Target, a Knr4/Smi1-like domain-containing protein from Gammaproteobacteria: MKYKYVARVNIEDVHGIEKHFNVILPDDYKTVLPVLNRGKPSKDQLDISNRLECVVDYFINLSLVIQISKDINQENFIAVASDPFGNYYGYLKESNHISPIYFWDHEVNKFTKCSNSFSDFIKLLY

Starting nanobody: DVQLQESGGGLVQAGGSLRLSCAASGSLLSIDSTGWWRQAPGKEREFVARIYNDGRIFLADSVKGRFTISIDSAENTLALQMNRLKPEDTAVYYCFAQDYGLYWGQGTQVTVSS

This is the structural model for those sequences.
């Protein structure tokens, strides 16, 4: 997997997200941020249970995570990736344990689970 | 920061056309992507169209074949040409720009009467 246009990680953005959502981001996501923050993956397709040939556009720049949550009116959603159509992939905070990645369909305001973790989400890309 | 200003909204009869424009404070061709979202009364914002600085275009299924997005590089404006308008296209239309930041315009009202 190769990533283009990767932006530098600011640790204060990580702390800001964790404070804002009152969570600890999973380690499998945090450890790879220097490689993929704001990046465009070379393998960008995945299938989820009710939707084939979904697309990842870019991984979310950490500096936008809080703004995106507010803009889409989803206060418990922590976006990690986007598609070209205004949908997002991310964590949905339901408890102190966030690990599954969900697809948020903006047209119907529905969440669909993609994977059990960010690492598994990356493995789905083809 | 990118400043965005929409124009061209108004009242139009079903079947009619309208052209929205969005002026930007920075070069649109240097911004990763720009586009349009809309929000109908009592609904959440929905994606309409996006154009990347490399020319790739994405449209919502509900507007394919009716709406066209373009950049006028000479005027540094983003345009949305809306044809065969329907009452369900009635909404406030927001210009957006995305690069390292995410920026929104104030919105322009489009009303399609039956």
């Amino acid at each position: 997997m190769k990533y283009k246009y990767v932006a530098r990680v600011n640790i204060e953005d990580v702390h800001g997200i964790e404070k804002h959502f009152n969570v600890i981001l999973p380690d499998d996501y945090k450890t790879v941020l220097p490689v993929l923050n704001r990046g465009k993956p070379s393998k960008d397709q995945l299938d989820i249970s009710n939707r084939l040939e979904c697309v990842v556009d870019y991984f979310i720049n950490l500096s936008l995570v809080i703004q995106i949550s507010k803009d889409i009116n989803q206060e418990n959603f922590i976006a990690v990736a986007s598609d070209p159509f205004g949908n997002y992939y991310g964590y949905l905070k339901e408890s102190n344990h966030i690990s599954p990645i969900y697809f948020w369909d903006h047209e119907v305001n529905k969440f669909t689970k993609c994977s059990n973790s960010f690492s598994d989400f990356i493995k789905l890309l083809y | 920061d990118v400043q965005l200003q929409e124009s061209g909204g108004g009242l139009v009869q079903a079947g009619g056309s309208l052209r929205l424009s969005c002026a930007a404070s920075g070069s649109l061709l240097s911004i990763d992507s720009t586009g349009w979202w809309r929000q109908a009364p009592g609904k959440e914002r929905e994606f309409v169209a996006r154009i990347y600085n490399d020319g790739r275009i994405f449209l919502a299924d509900s507007v394919k074949g009716r709406f066209t997005i373009s950049i006028d590089s000479a005027e540094n404006t983003l345009a949305l040409q809306m044809n065969r308008l329907k009452p369900e296209d009635t909404a406030v239309y927001y210009c957006f720009a995305q690069d390292y930041g995410l920026y929104w315009g104030q919105g322009t009202q489009v009303t399609v009467s039956s």

The site combined target loops (A7, R38, K40, D57, N61, P84, F85, H106) with helical L64 and Q67 and strand residue G86. Nanobody framework residues W37 and F47 lay against G86 and H106, CDR2 faced D57, P84 and F85, and CDR3 reached A7, R38, N61, L64 and Q67. Numbering is sequential along each chain rather than by an antibody scheme.

All structures and binding effects were computed, and none was tested experimentally. Each variant was built from and compared with the baseline, the best design up to that point. Mutations always refer to the nanobody.

## Variant 1: L59W

In CDR2, L59 only grazed target F85. With tryptophan there, the modelled interface deteriorated. No reliable binding pose emerged, and the marginal original contact offered little explanation.

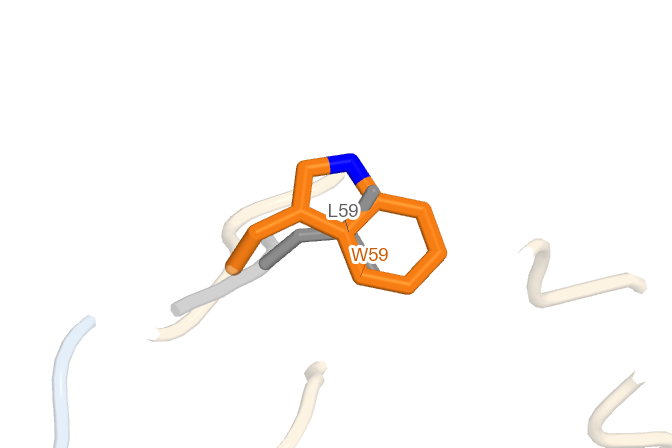
L59W, with no target residue near enough to draw; close-ups show old side chains in gray, new ones in orange and target residues in blue. In every panel, a dashed line is a polar contact in that particular model; the text follows the consensus of the predictions, so the two can differ.

## Variant 2: Y100I

Y100 of CDR3 packed against target A7 and R38 and made a backbone hydrogen bond to N61. Isoleucine strengthened the modelled interaction, and Y100I entered the baseline. The N61 bond persisted, but the packing disappeared, as did the salt bridge from nanobody D99 to target R38. These losses left the gain unexplained.

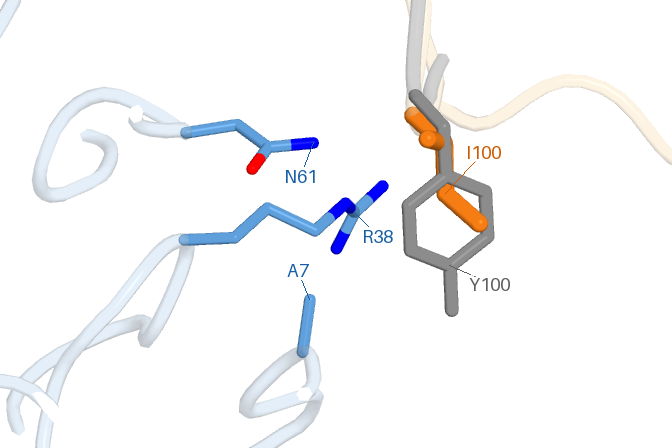
Y100I beside target A7, R38 and N61.

## Variant 3: G101F

G101, in CDR3, made only glancing contact with target L64. The modelled interface deteriorated sharply with phenylalanine. The variant could not be placed with confidence, perhaps because the ring lacked room or the loop needed the backbone freedom of glycine.

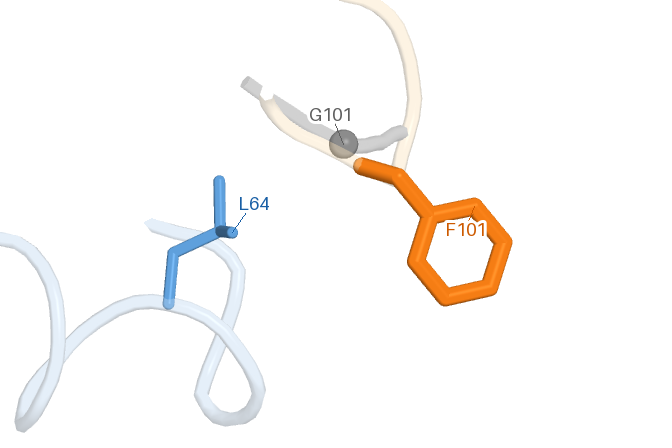
G101F near target L64.

## Variant 4: Y52D and L59V

In CDR2, Y52 hydrogen-bonded to and packed against target D57, while L59 brushed target F85. Together, the mutations made the modelled interaction much weaker, leaving no dependable pose. An aspartate facing D57 could be repelled, although the two mutations were not tested separately.

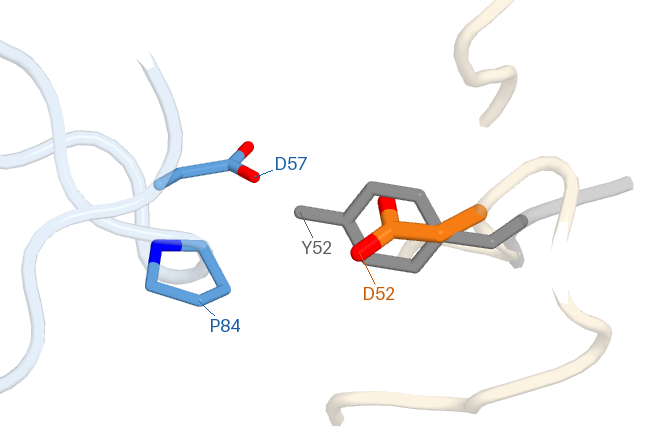
Y52D, overlaid on the earlier design's pose, with target D57 and P84.

## Variant 5: D99H

In this baseline, D99 of CDR3 held target R38 through a backbone hydrogen bond. Histidine brought a large deterioration in the modelled interface, and the pose became uncertain. A backbone bond does not itself require aspartate, but a negative charge near the arginine may have helped even without a salt bridge.

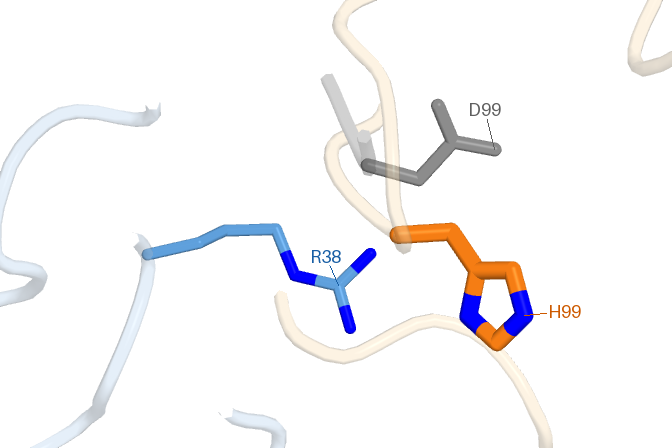
D99H beside target R38.

## Variant 6: F58L and I100Y

F58 of CDR2 packed on target P84 and F85, and I100 made the backbone bond to target N61. The modelled interaction became far weaker, with no credible pose. Since tyrosine at position 100 had been compatible with the starting pose, suspicion fell on the lost ring at 58, though F58L was not isolated.

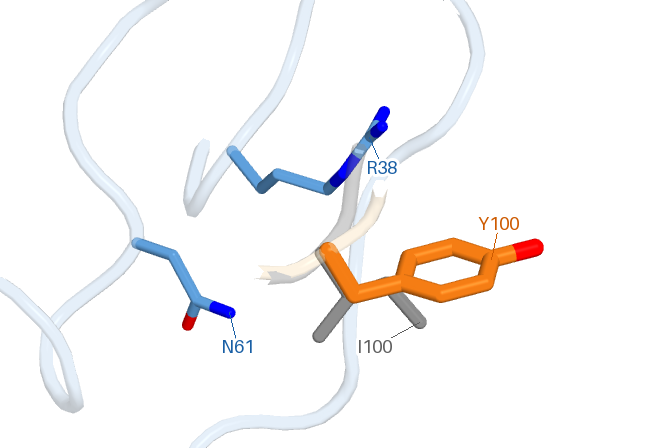
I100Y, overlaid on the earlier design's pose, with target R38 and N61.

## Variant 7: Y52G

This mutation removed the CDR2 side chain that both packed on and hydrogen-bonded to target D57. The modelled interface deteriorated markedly. No convincing pose remained, suggesting that the tyrosine helped anchor CDR2.

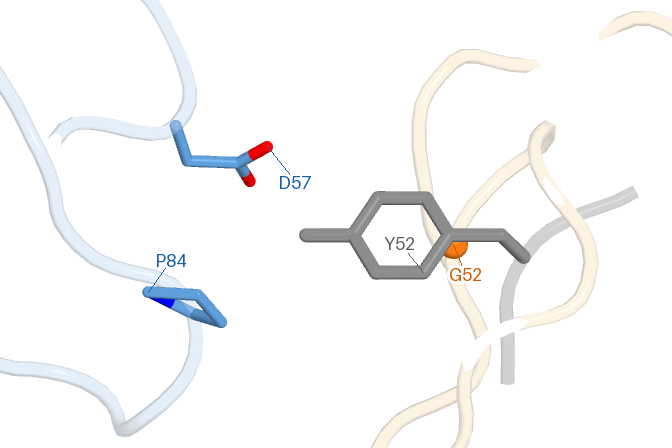
Y52G with target D57 and P84.

## Variant 8: L102R

L102 of CDR3 packed against target L64 and made a backbone hydrogen bond to Q67. Arginine greatly weakened the modelled interaction, and the complex had no well-defined pose. A long, charged side chain probably suited this partly hydrophobic helix surface less well than leucine.

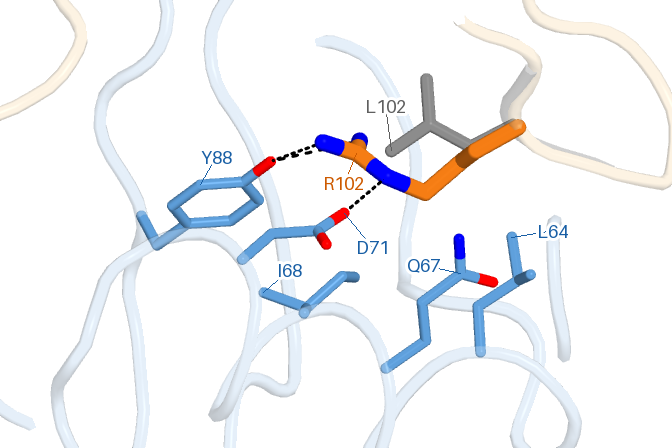
L102R with target L64, Q67, I68, D71 and Y88.

## Variant 9: D99Q

Glutamine replaced the aspartate whose backbone bonded to target R38. The result was a much weaker modelled interaction, without a trustworthy pose. Like histidine, glutamine is polar but lacks the negative charge, again suggesting that an acid was preferred near R38.

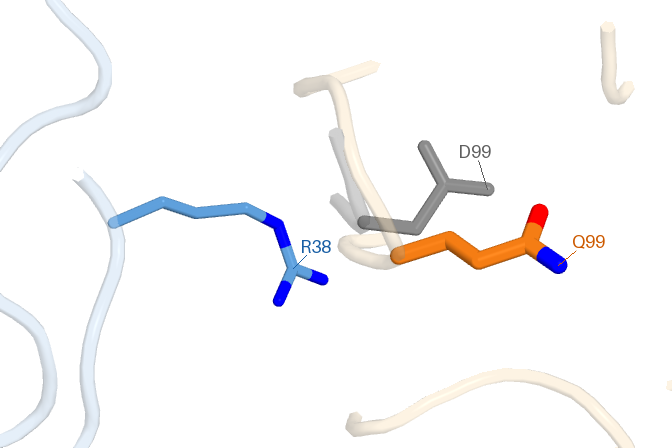
D99Q beside target R38.

## Variant 10: Q98E

Q98, in CDR3, had no persistent contact with the target. With glutamate, the modelled interface improved greatly, and Q98E joined Y100I in the baseline.

E98 hydrogen-bonded to and packed against target Y58. D32 of nanobody CDR1 gave up its own contacts with that tyrosine and formed a salt bridge with target K40, although it also came near the like-charged D57. A carboxylate is a good acceptor for a tyrosine hydroxyl, so E98 may have both secured target Y58 and freed D32 to pair with the lysine.

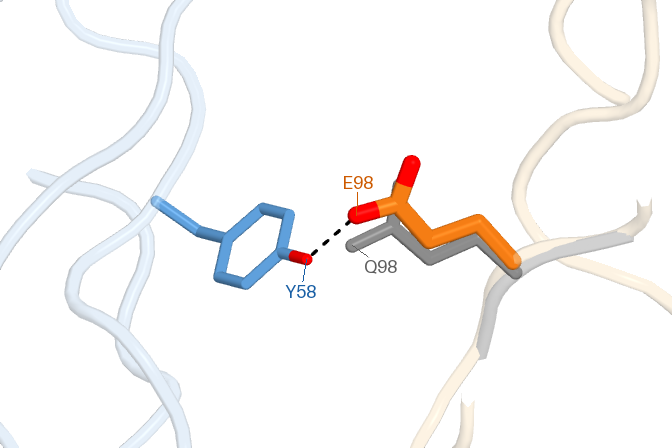
Q98E beside target Y58.

## Variant 11: E98H and D99N

E98 bonded to and packed on target Y58, and the D99 backbone bonded to target R38. Replacing both acids made the modelled interaction far weaker. H98 kept the packing but not the hydrogen bond, while N99 retained the backbone bond. The lost bond and the reduced negative charge near R38 were both plausible causes.

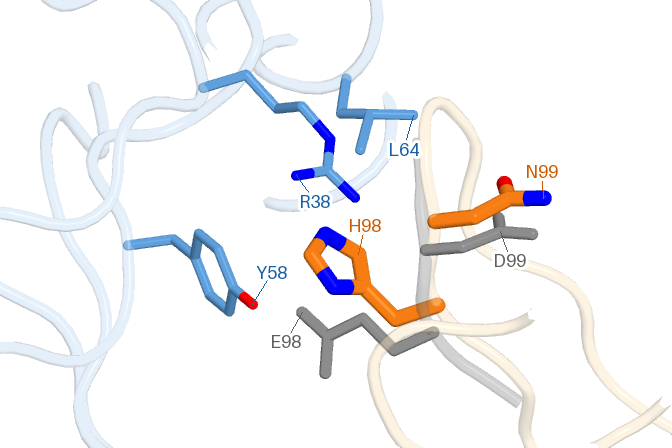
E98H and D99N with target R38, Y58 and L64.

## Variant 12: Y52H

Y52 supplied a hydrogen bond and packing at target D57. With histidine, the modelled interface deteriorated. H52 kept the bond but lost the packing. Elsewhere, nanobody D32 moved away from target K40 and D57, E98 lost its bond to target Y58, and nanobody E46 approached the like-charged target E107. The smaller ring may have let the whole interface shift.

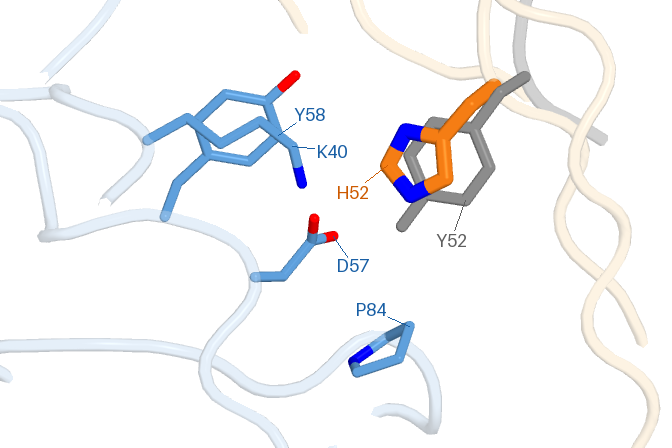
Y52H with target K40, D57, Y58 and P84.

## Variant 13: R56K

R56 of CDR2 lay close to target K40, another positive residue. Lysine weakened the modelled interaction. K56 made no lasting target contact, so the apparent repulsion was gone, and the contacts did not account for the decline.

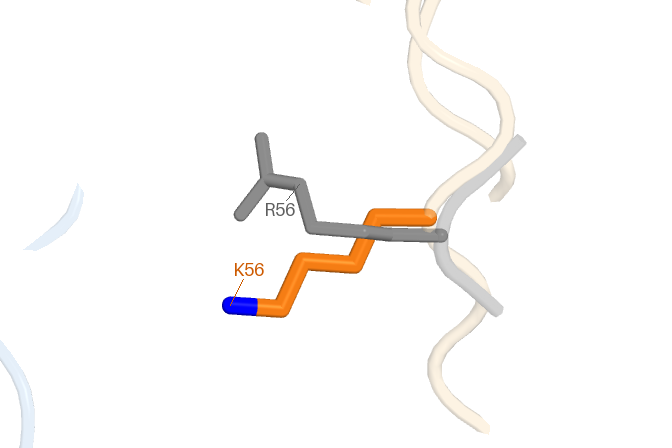
R56K, with no target residue near enough to draw.

## Variant 14: I100E

I100 engaged target N61 through its backbone. The modelled interface deteriorated substantially with glutamate. The backbone bond survived, and nanobody D32 was no longer close to target D57, neither of which explained the loss. Possibly a third consecutive acid was unfavorable at a position better suited to nonpolar bulk.

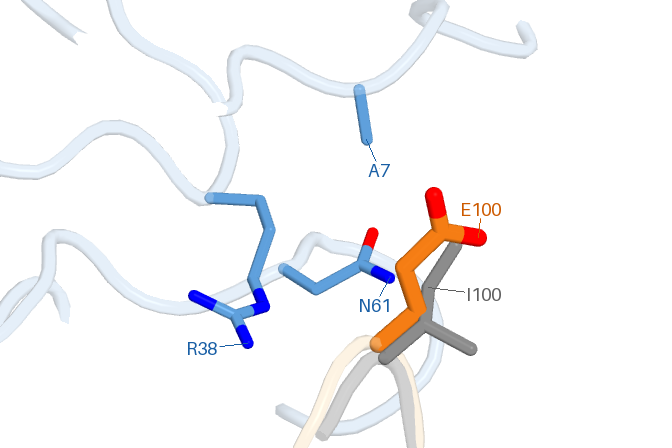
I100E with target A7, R38 and N61.

## Variant 15: F58Y and I100Y

Nanobody F58 rested on target P84 and F85, while I100 made the backbone bond to target N61. With tyrosine at both positions, the modelled interaction grew stronger, and both mutations were carried forward alongside Q98E.

Nanobody Y58 preserved the packing on P84 and F85. Y100 kept the N61 bond and again packed on target A7 and R38, and the salt bridge between nanobody D99 and R38 returned. These restored contacts may have helped, but isoleucine had been favored before Q98E was present, and neither mutation could be credited alone.

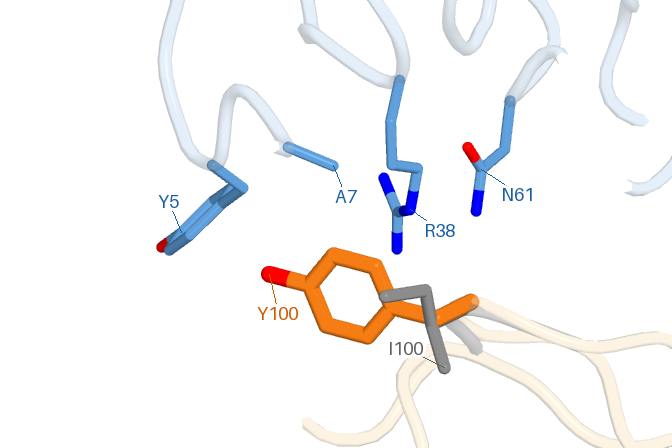
I100Y with target Y5, A7, R38 and N61.

## Variant 16: E98Y

E98 provided a hydrogen bond and packing at target Y58. Tyrosine caused a pronounced deterioration of the modelled interface. Y98 packed there without the bond. Nanobody D32 returned to target Y58 and lost the salt bridges it had by then with both R38 and K40, suggesting that packing alone could not replace the carboxylate.

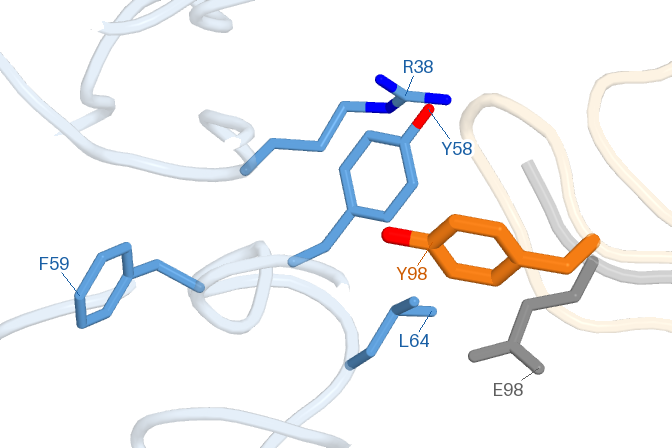
E98Y with target R38, Y58, F59 and L64.

## Variant 17: Y52R and Y58H

Nanobody Y52 bonded to target D57 and packed on D57 and P84, while nanobody Y58 covered P84 and F85. The modelled interaction weakened severely, and no pose was predicted with confidence. Arginine could in principle pair with D57, but losing both tyrosines probably cost too much packing; their separate effects remained unresolved.

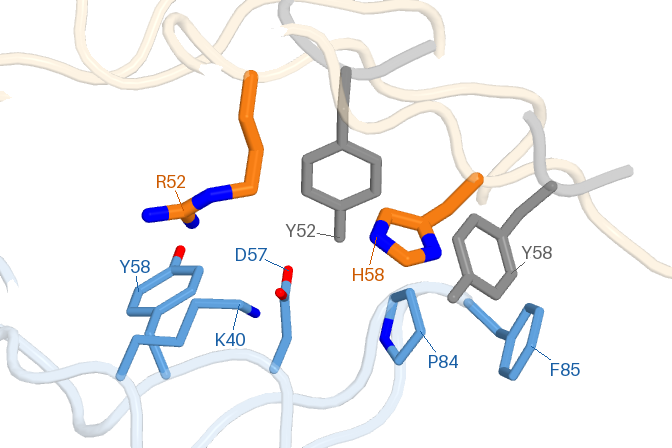
Y52R and Y58H with target K40, D57, Y58, P84 and F85.

## Variant 18: E98Q

This mutation restored glutamine in place of the glutamate bound to target Y58. The modelled interface deteriorated heavily. Q98 made no stable contact, and nanobody D32 went back to target Y58 and lost its K40 salt bridge. Because the two side chains are nearly the same size, this reversal pointed to the charge as the useful feature.

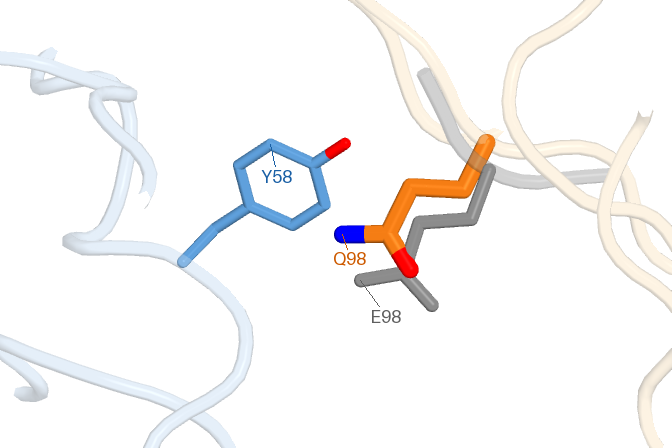
E98Q beside target Y58.

## Variant 19: L102G

In this baseline, the only steady contact of L102 was its backbone bond to target Q67. Glycine left the modelled interaction much weaker, with no reliable pose. Although glycine can make the same bond, leucine may have been needed to restrain CDR3 or fill space beside the helix.

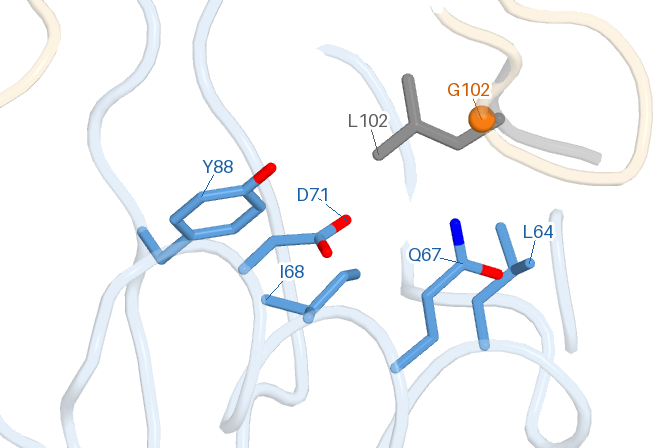
L102G, overlaid on the earlier design's pose, with target L64, Q67, I68, D71 and Y88.

## Final design and target preferences

The best design overall was variant 15: DVQLQESGGGLVQAGGSLRLSCAASGSLLSIDSTGWWRQAPGKEREFVARIYNDGRIYLADSVKGRFTISIDSAENTLALQMNRLKPEDTAVYYCFAEDYGLYWGQGTQVTVSS

It differed from the start by F58Y and Q98E, position 100 having returned to tyrosine. Its modelled interface was greatly improved and was predicted with confidence.

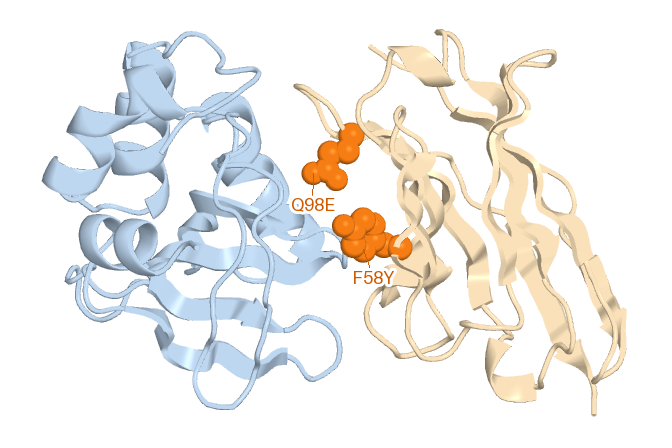
The final complex, with the target in pale blue, the nanobody in pale orange and side chains that differ from the start as orange spheres.

The predictions favored acids on one part of the nanobody: E98 to bond with target Y58, D99 near target R38, and D32, never mutated, to pair with target R38 and K40. On another part they favored aromatic rings: Y52 against target D57 and P84, and tyrosine or phenylalanine at 58 over target P84 and F85. Nanobody W37, F47 and R50 maintained contacts around target P84 to G86 and H106, but were not varied.

In CDR3, position 100 accepted tyrosine or isoleucine near target N61, with the preference apparently depending on the other mutations present, and leucine was preferred at 102 beside the target helix. The predictions argued against removing the charge at 98 or 99, shrinking Y52, placing glutamate at 100, or putting arginine or glycine at 102. They also disfavored bulky rings at 59 and 101 and lysine at 56, so even positions with sparse or seemingly unfavorable contacts were not free to change.